Scientist: What kind of surface does this minibinder cover on its target, the flagellar assembly factor FliW from Candidatus Paracaedibacteraceae?

The target sequence is: MNCETLSIPMTNPHLSERRVIMPQGIIGFGDIQHYTLTPLVLGEGTGLFWELQSVEDMDTSFILMSLPRLKIGETTISDLDFAAAIKHLGINPGDVETYLIISIEMDARGEKTVTANIRAPFVFHSASNRGWQVVLSDPKYPMAQVI

The 72-residue starting binder is: MTEEEKDIRRMLKRFMKFYRDNGIEPPKNPNIIVDFLLFILSHKSNDSPEEKEKLRKLMIRILKEILEEEEQ

Co-folded model of the target and the binder:
């Protein structure tokens, strides 16, 4: 292997960066409202993973996975699962982009795993540059689905 | 194989399966996959650059072994 630390930057300023205003913030970070949303470069798969970076606090950021329709583990999930929650915001579900927040979790053995929060997706209304984290009420939607 | 290597191997196989299950051709260059996962794993970590590079090299070696096994 060559000596390079990273072969490609994880964020690329030449890719379309989007501004995001979250009036209610992310759960646990409700007083942080201004973010940037930037795609992560992953070879030919650009557009699947994104970074939501606070412009108010450099230490606050989230990794997102775009969700048109995906199989995650044994679960198939799509933006249709969120339609009722999105309508509650007063927004047509067809007008938003839906993302899952990716986390690192420790399993029972102490091993790190990559999980997706299906229970509380991030939705982005690009026409207004506004985003919300919506919470699904049905307990069948896990908060930490292992990828 | 060490326990750390076994853990890394399981994580890499799961991530590759995720790509396959969604009809997404994974990058053929293992560096790209590893750099992405290392970014996630290190997201709020204070690991030194030396520690990150050691992990990166280990992940690349293991991913290459996985890809060779899948071609059989």
């Amino acid at each position: 292997m060559n000596c390079e630390t990273l072969s490609i930057p994880m964020t690329n300023p030449h890719l379309s960066e989007r501004r995001v205003i979250m009036p209610q913030g992310i759960i646990g970070f409700g007083d942080i409202q201004h973010y940037t949303l930037t795609p992560l470069v992953l070879g030919e798969g650009t557009g699947l993973f994104w970074e939501l970076q606070s412009v108010e606090d450099m230490d606050t950021s989230f990794i997102l996975m775009s969700l048109p329709r995906l199989k995650i583990g044994e679960t198939t999930i799509s933006d249709l699962d969120f339609a009722a929650a999105i309508k509650h915001l007063g927004i047509n579900p067809g007008d938003v982009e839906t993302y899952l927040i990716i986390s690192i979790e420790m399993d029972a053995r102490g091993e790190k795993t990559v999980t997706a929060n299906i229970r509380a997706p991030f939705v982005f209304h690009s026409a207004s540059n506004r985003g919300w984290q919506v919470v699904l009420s049905d307990p069948k939607y896990p908060m930490a689905q292992v990828i | 194989m060490t326990e750390e290597e076994k853990d890394i191997r399981r994580m890499l196989k799961r991530f590759m399966k995720f790509y396959r299950d969604n009809g997404i051709e994974p990058p053929k260059n293992p560096n790209i996959i590893v750099d992405f996962l290392l970014f996630i794993l290190s997201h709020k970590s204070n690991d030194s650059p030396e520690e990150k590079e050691k992990l990166r090299k280990l992940m690349i070696r293991i991913l290459k072994e996985i890809l060779e096994e899948e071609e059989q």

Colleague: It covers strands and loops bearing hydrophobic side chains, including target Leu40, Phe49, Ile63 and Met65, with charged residues such as Arg109 and Glu111 nearby. The binder's first two helices make most of the contact. All structures and binding outcomes here are computed predictions, not measurements.

Scientist: What does Arg14Tyr/Ile40Thr do to the starting binder?

Colleague: It is predicted to weaken binding. Binder Arg14 originally rests against target Val146 and Ile147, and binder Ile40 against target Ile63 and Ile104. The mutant cannot be placed reliably, so its contacts are unknown. Small, polar threonine may suit that greasy patch poorly, but either change could be responsible.

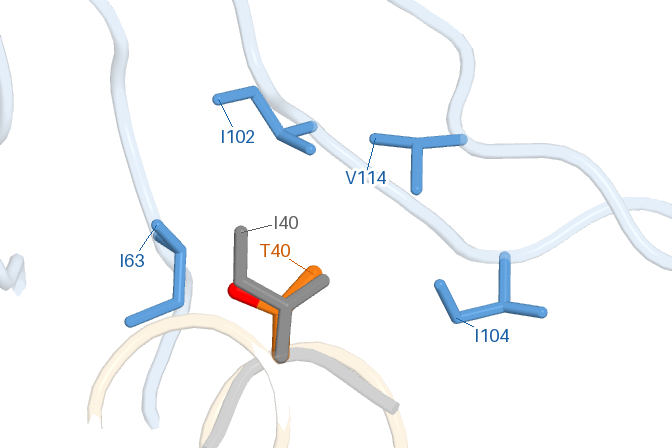
Ile40Thr is shown with target Ile63, Ile102, Ile104 and Val114, with the old side chain gray, the new one orange and target residues blue. Here and below, any dashes link polar atoms that lie close in one sampled model; the text follows the consensus of the predictions, so the two can differ.

Scientist: And Arg10His/Glu53Asp?

Colleague: The predicted effect is negative, so the start remains the running best. There, binder Arg10 forms a salt bridge with target Glu111, despite lying near the positive target Arg109, while binder Glu53 only grazes target Cys3. Shorter, mostly neutral histidine would probably give up that bridge, though the mutant's placement is too uncertain to tell.

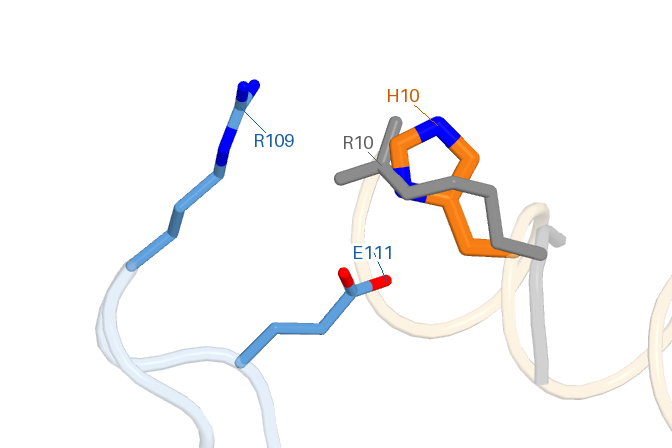
Arg10His is shown with target Arg109 and Glu111.

Scientist: How does Asp7Asn/Asn22Ser fare?

Colleague: Predicted binding is stronger, and this becomes the running best. Both changes lie in the first helix. Binder Asp7 sits against the similarly charged target Glu111, whereas neutral Asn7 hydrogen-bonds to the backbone of target Lys112. At binder position 22, the hydrogen bond moves from the backbone of target Lys71 to that of Gly73. The binder also shifts, and its Lys28 backbone bonds to target Glu44. Relief of charge repulsion plausibly helps, but neither change is tested alone.

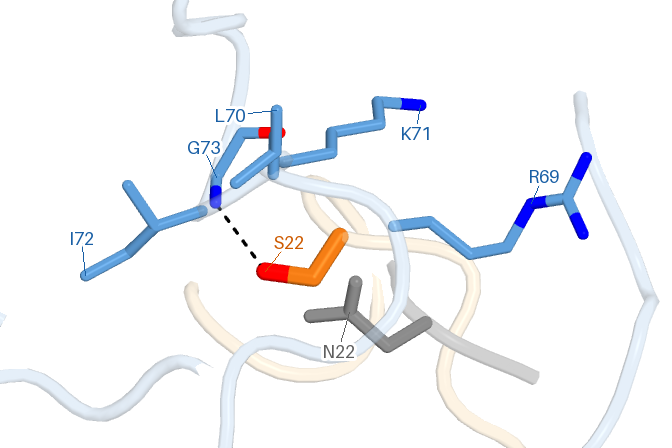
Asn22Ser is shown with target Arg69, Leu70, Lys71, Ile72 and Gly73.

Scientist: What about Phe39Glu on that background?

Colleague: Predicted binding is weaker, and the change is dropped. In the binder's second helix, Phe39 lies against target Leu40 and Ile63; glutamate keeps Leu40 but trades Ile63 for Val41. Binder Ser22 also loses its hydrogen bond, and binder Phe36 leaves target Leu42, so the cost may lie partly in those rearrangements.

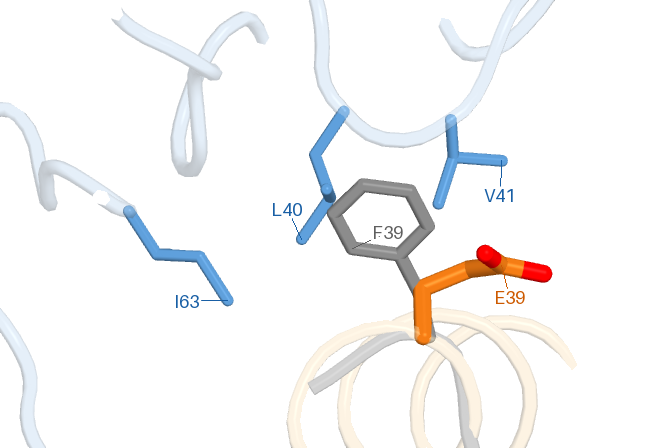
Phe39Glu is shown with target Leu40, Val41 and Ile63.

Scientist: What happens with Ile60Glu?

Colleague: Its predicted effect is negative, so isoleucine stays. Neither side chain makes lasting contact with the target from this third-helix position, leaving the result unexplained by the interface. A charge here might disturb the packing of the binder's own helices.

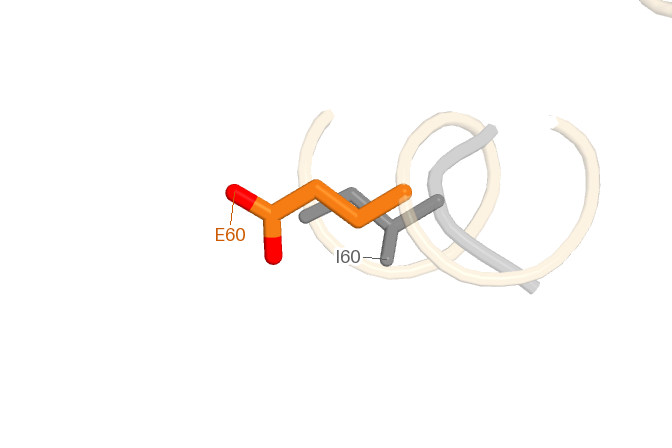
Ile60Glu is shown with no target residue near enough to draw.

Scientist: And Arg20Lys/Ile32Leu?

Colleague: Predicted binding is essentially unchanged, and the pair is not kept. Binder position 20 has no stable target partner either way. Binder position 32 moves from target Glu44 to Leu42. The backbone of binder Asp21 gains a hydrogen bond to target Lys71, while that of binder Lys28 loses its bond to target Glu44. These exchanges may roughly cancel.

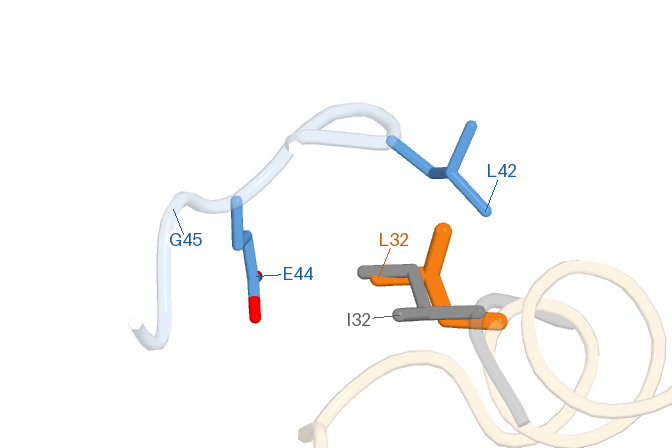
Ile32Leu is shown with target Leu42, Glu44 and Gly45.

Scientist: What comes of Ser22Gln/Lys44Arg?

Colleague: The pair is predicted to weaken binding and is set aside. The binder shifts, with Gln22 bonding to the backbone of target Lys71 instead of Gly73. In the binder loop after the second helix, Lys44 touches target Asp59 and Ser61 and bonds to the Asp59 backbone, but arginine only brushes them. Keeping the charge does not keep the contact, although either change could account for the outcome.

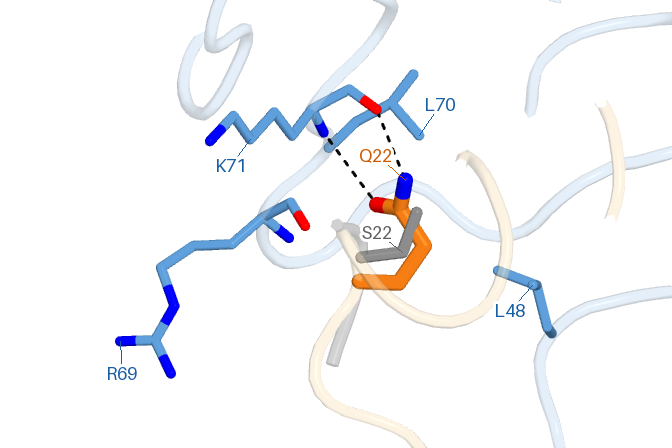
Ser22Gln is shown with target Leu48, Arg69, Leu70 and Lys71, the old binder overlaid on the new pose.

Scientist: How about Asp21Glu/Lys28Val?

Colleague: Predicted binding is weaker, so the running best stands. Binder Asp21 lies against target Gly73 and Glu74, whereas Glu21 just reaches target Lys71. Binder Val28 lacks the backbone hydrogen bond to target Glu44, and binder Asn7 loses its bond to target Lys112. Those losses may outweigh any benefit of moving an acid away from Glu74.

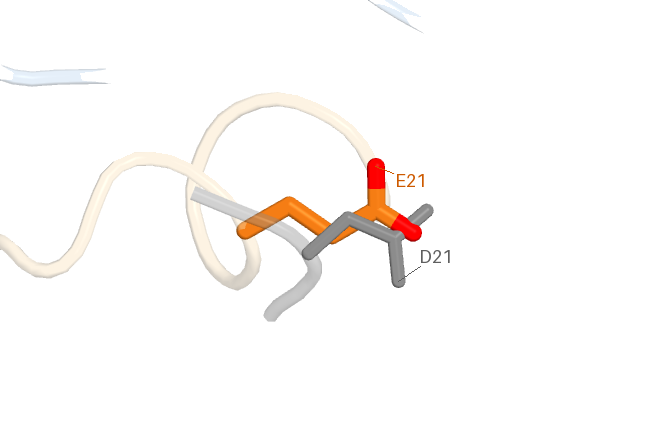
Asp21Glu is shown with the old binder overlaid on the new pose and no target residue near enough to draw.

Scientist: What does Phe18Leu/Phe36Gln do?

Colleague: It is predicted to strengthen binding, and both changes join the running best. Binder Leu18 keeps the ring's hydrophobic partners, target Met65, Ile72 and Ile147. Binder Gln36 retains target Phe49 and exchanges Leu42 and Gly45 for Val41. As the binder resettles, its Ile24 meets target Pro68, and the backbones of its Asp21 and Leu41 bond to target Arg69 and Lys112, respectively, though its Arg10 salt bridge disappears. Less bulk may allow a better fit, but the credit belongs to the pair.

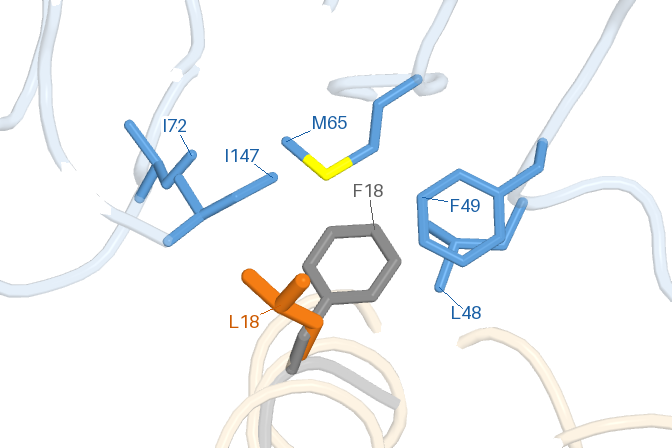
Phe18Leu is shown with target Leu48, Phe49, Met65, Ile72 and Ile147, the old binder overlaid on the new pose.

Scientist: And Met11Ile/His43Val?

Colleague: The predicted effect is negative, and neither is kept. Binder His43, in a loop, hydrogen-bonds to target Ser61 and touches Ile63. Valine's side chain cannot make that bond; it meets target Ile104 while its backbone bonds to target Lys112. Binder position 11 loses its faint contact, and binder Asn7 and Asp21 lose their hydrogen bonds. The new contacts apparently fail to compensate.

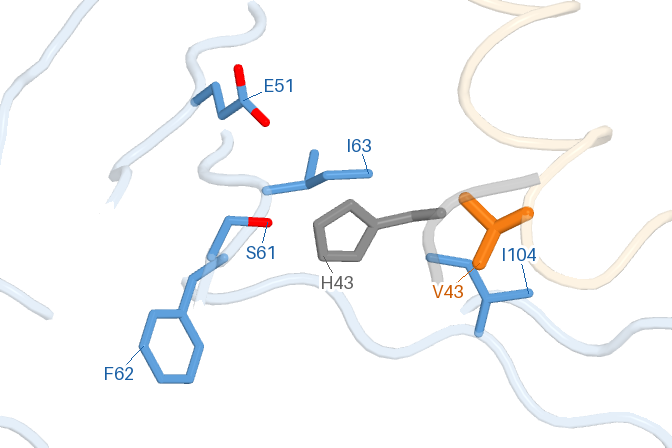
His43Val is shown with target Glu51, Ser61, Phe62, Ile63 and Ile104.

Scientist: Where does Glu3Lys/Phe39Leu leave things?

Colleague: The predicted effect is about neutral, so the running best stays. Binder Glu3 forms a salt bridge with target Arg109, while lysine puts two positive charges together. Binder Leu39 keeps target Leu40 but gives up Glu51 and Ile63. The contacts do not explain why this costs so little; perhaps these interactions are dispensable.

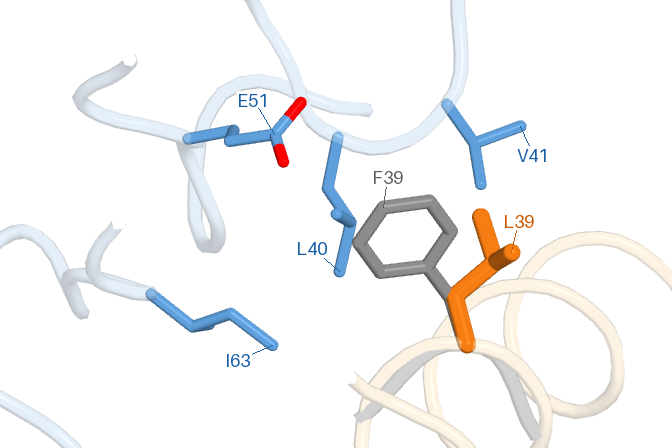
Phe39Leu is shown with target Leu40, Val41, Glu51 and Ile63.

Scientist: What about Pro27Gln/Lys44Asn?

Colleague: These loop changes are predicted to weaken binding and are dropped. Binder position 27 only skims target Glu44 either way. Binder Asn44 loses lysine's hydrogen bond to the target Asp59 backbone, and binder Ile24 leaves target Pro68. Asparagine may be too short, or removing proline may loosen its loop.

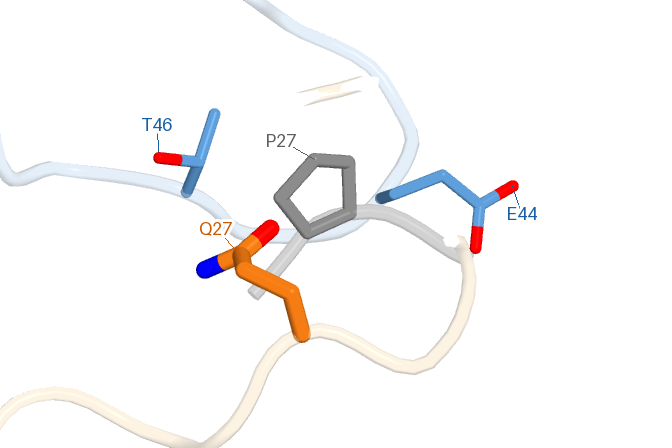
Pro27Gln is shown with target Glu44 and Thr46.

Scientist: What does Phe39Glu do on the current running best?

Colleague: Here predicted binding is stronger, and the change is carried forward. Binder Glu39 stays against target Leu40 and loses the ring's contacts with target Glu51 and Ile63, which does not explain a gain. Since the same change has a negative predicted effect before Phe18Leu/Phe36Gln, its value probably depends on how that pair seats the binder.

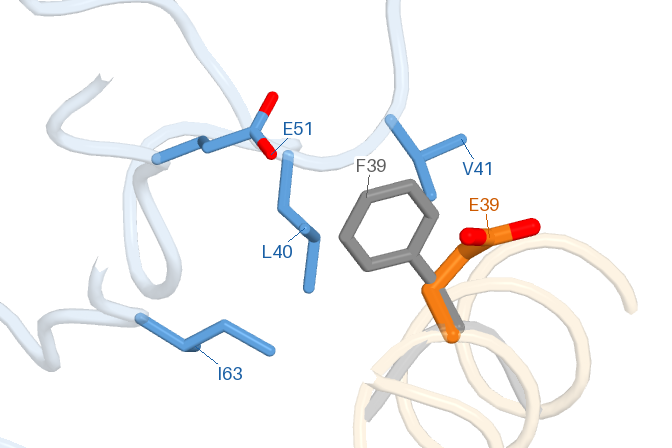
Phe39Glu is shown with target Leu40, Val41, Glu51 and Ile63.

Scientist: And Leu41Ala?

Colleague: Predicted binding is weaker, so leucine remains. Both residues hydrogen-bond to target Lys112 through the backbone of the binder's second helix, but only leucine also nestles against it. Binder Ser22 loses a backbone bond to target Arg69 too. Lysine has a long hydrocarbon stem, and alanine is probably too small to use it.

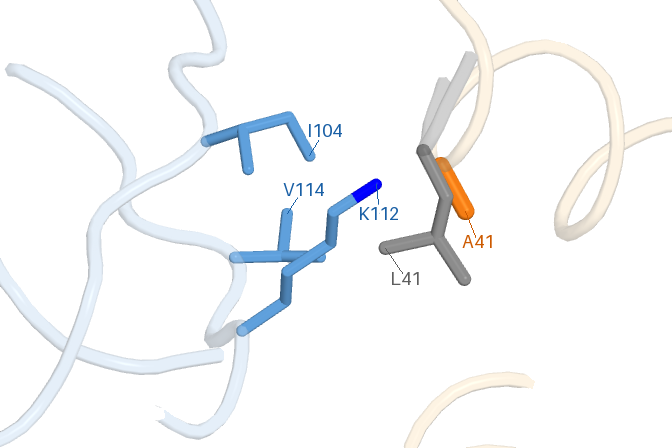
Leu41Ala is shown with target Ile104, Lys112 and Val114.

Scientist: How does Leu18Phe/Arg20Tyr compare?

Colleague: Its predicted effect is negative, and it is not adopted. Binder Phe18 touches the same target residues as leucine, while binder Tyr20 loses arginine's slight contact with target Arg69. The binder regains its Arg10 salt bridge, but its Asn7 and Tyr19 lose hydrogen bonds to the target backbone. This fits a preference for leucine at position 18 without isolating it.

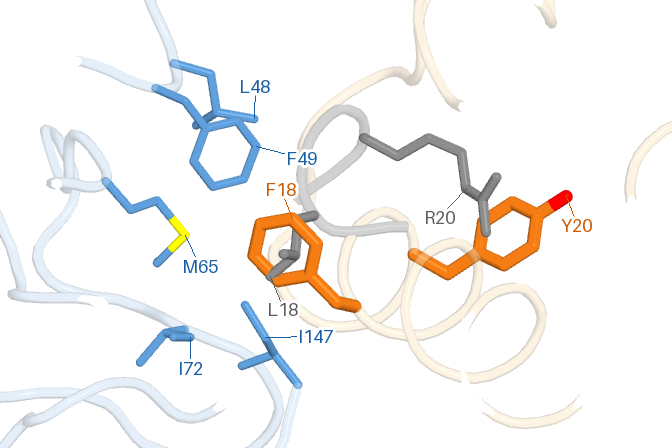
Leu18Phe/Arg20Tyr is shown with target Leu48, Phe49, Met65, Ile72 and Ile147.

Scientist: What happens with Ile40Tyr?

Colleague: Predicted binding is far weaker, so isoleucine stays. Binder Ile40 sits among target Leu40, Phe49, Ile63 and Val114, an entirely hydrophobic cluster. No trustworthy arrangement emerges for the mutant, but tyrosine's large ring and polar hydroxyl probably cannot be accommodated there.

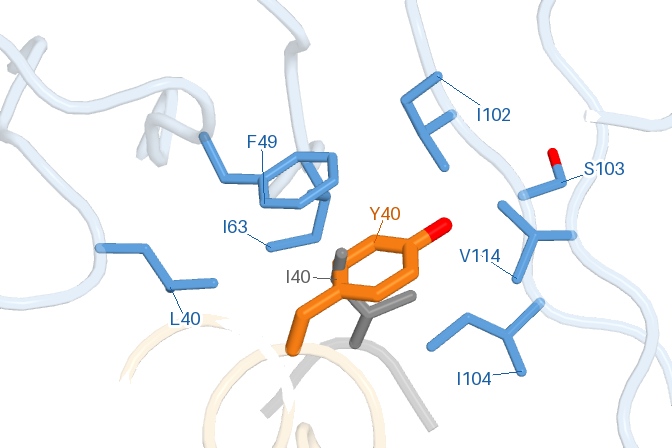
Ile40Tyr is shown with target Leu40, Phe49, Ile63, Ile102, Ser103, Ile104 and Val114.

Scientist: And Glu4Lys/Tyr19Pro?

Colleague: Predicted binding is about the same, and the pair is left out. Binder position 4 hardly reaches target Glu111 with either charge. Binder Pro19 keeps target Leu48 but lacks tyrosine's bond to the target Gly45 backbone. Binder Leu18 also leaves target Met65 and Ile72, and binder Ser22 loses its bond to target Arg69. The contacts do not explain this tolerance, especially as proline usually disrupts helices.

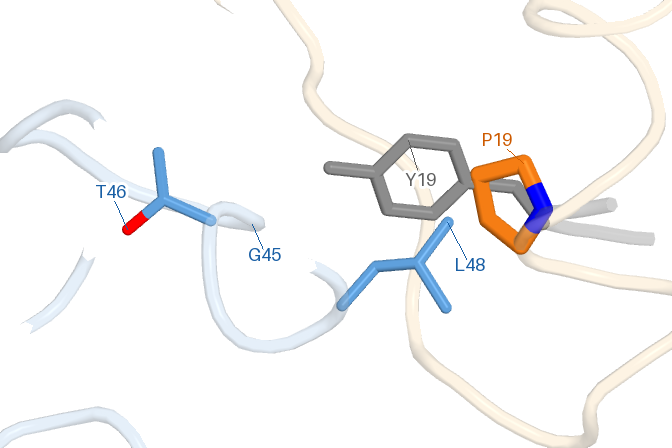
Tyr19Pro is shown with target Gly45, Thr46 and Leu48.

Scientist: Which design is best overall?

Colleague: It carries Asp7Asn/Phe18Leu/Asn22Ser/Phe36Gln/Phe39Glu. Its predicted binding is far stronger than the start's, and its interface is modelled with confidence.

Its sequence is: MTEEEKNIRRMLKRFMKLYRDSGIEPPKNPNIIVDQLLEILSHKSNDSPEEKEKLRKLMIRILKEILEEEEQ

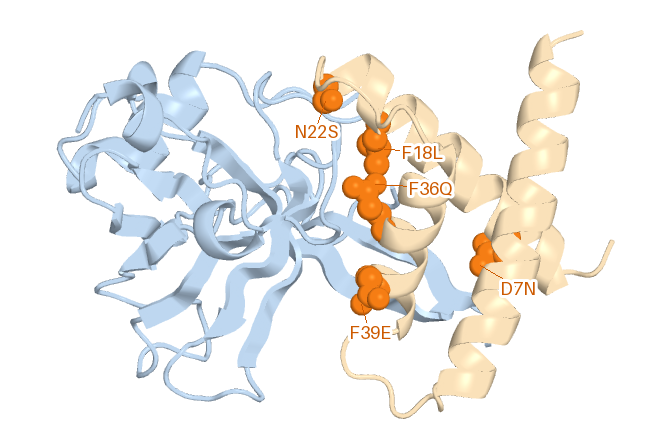
The whole final complex is shown with the target pale blue, the binder pale orange and the side chains that differ from the start as orange spheres.

Scientist: So what does this target want from a binder?

Colleague: The predictions favor a hydrophobic center with carefully sized side chains. The clearest cases are binder Ile40, in the cluster around target Phe49 and Ile63, and binder Leu41 against target Lys112. Binder Phe15 also covers target Phe49, though it is never varied. Binder Leu18 and Gln36 are favored together over two phenylalanines, and Glu39 is favored only with that pair present.

Around that center, they favor polar side chains that can hydrogen-bond: neutral binder Asn7 reaching the target Lys112 backbone, a small Ser22 beside the target's Arg69 loop, and His43 facing target Ser61. Keeping binder Lys28 near target Glu44 and binder Lys44 near target Asp59 also looks preferable, though all this evidence comes from paired changes. The predictions argue against tyrosine at binder position 40, trimming position 41 to alanine, and placing an acid at position 60, even though it lies away from the interface.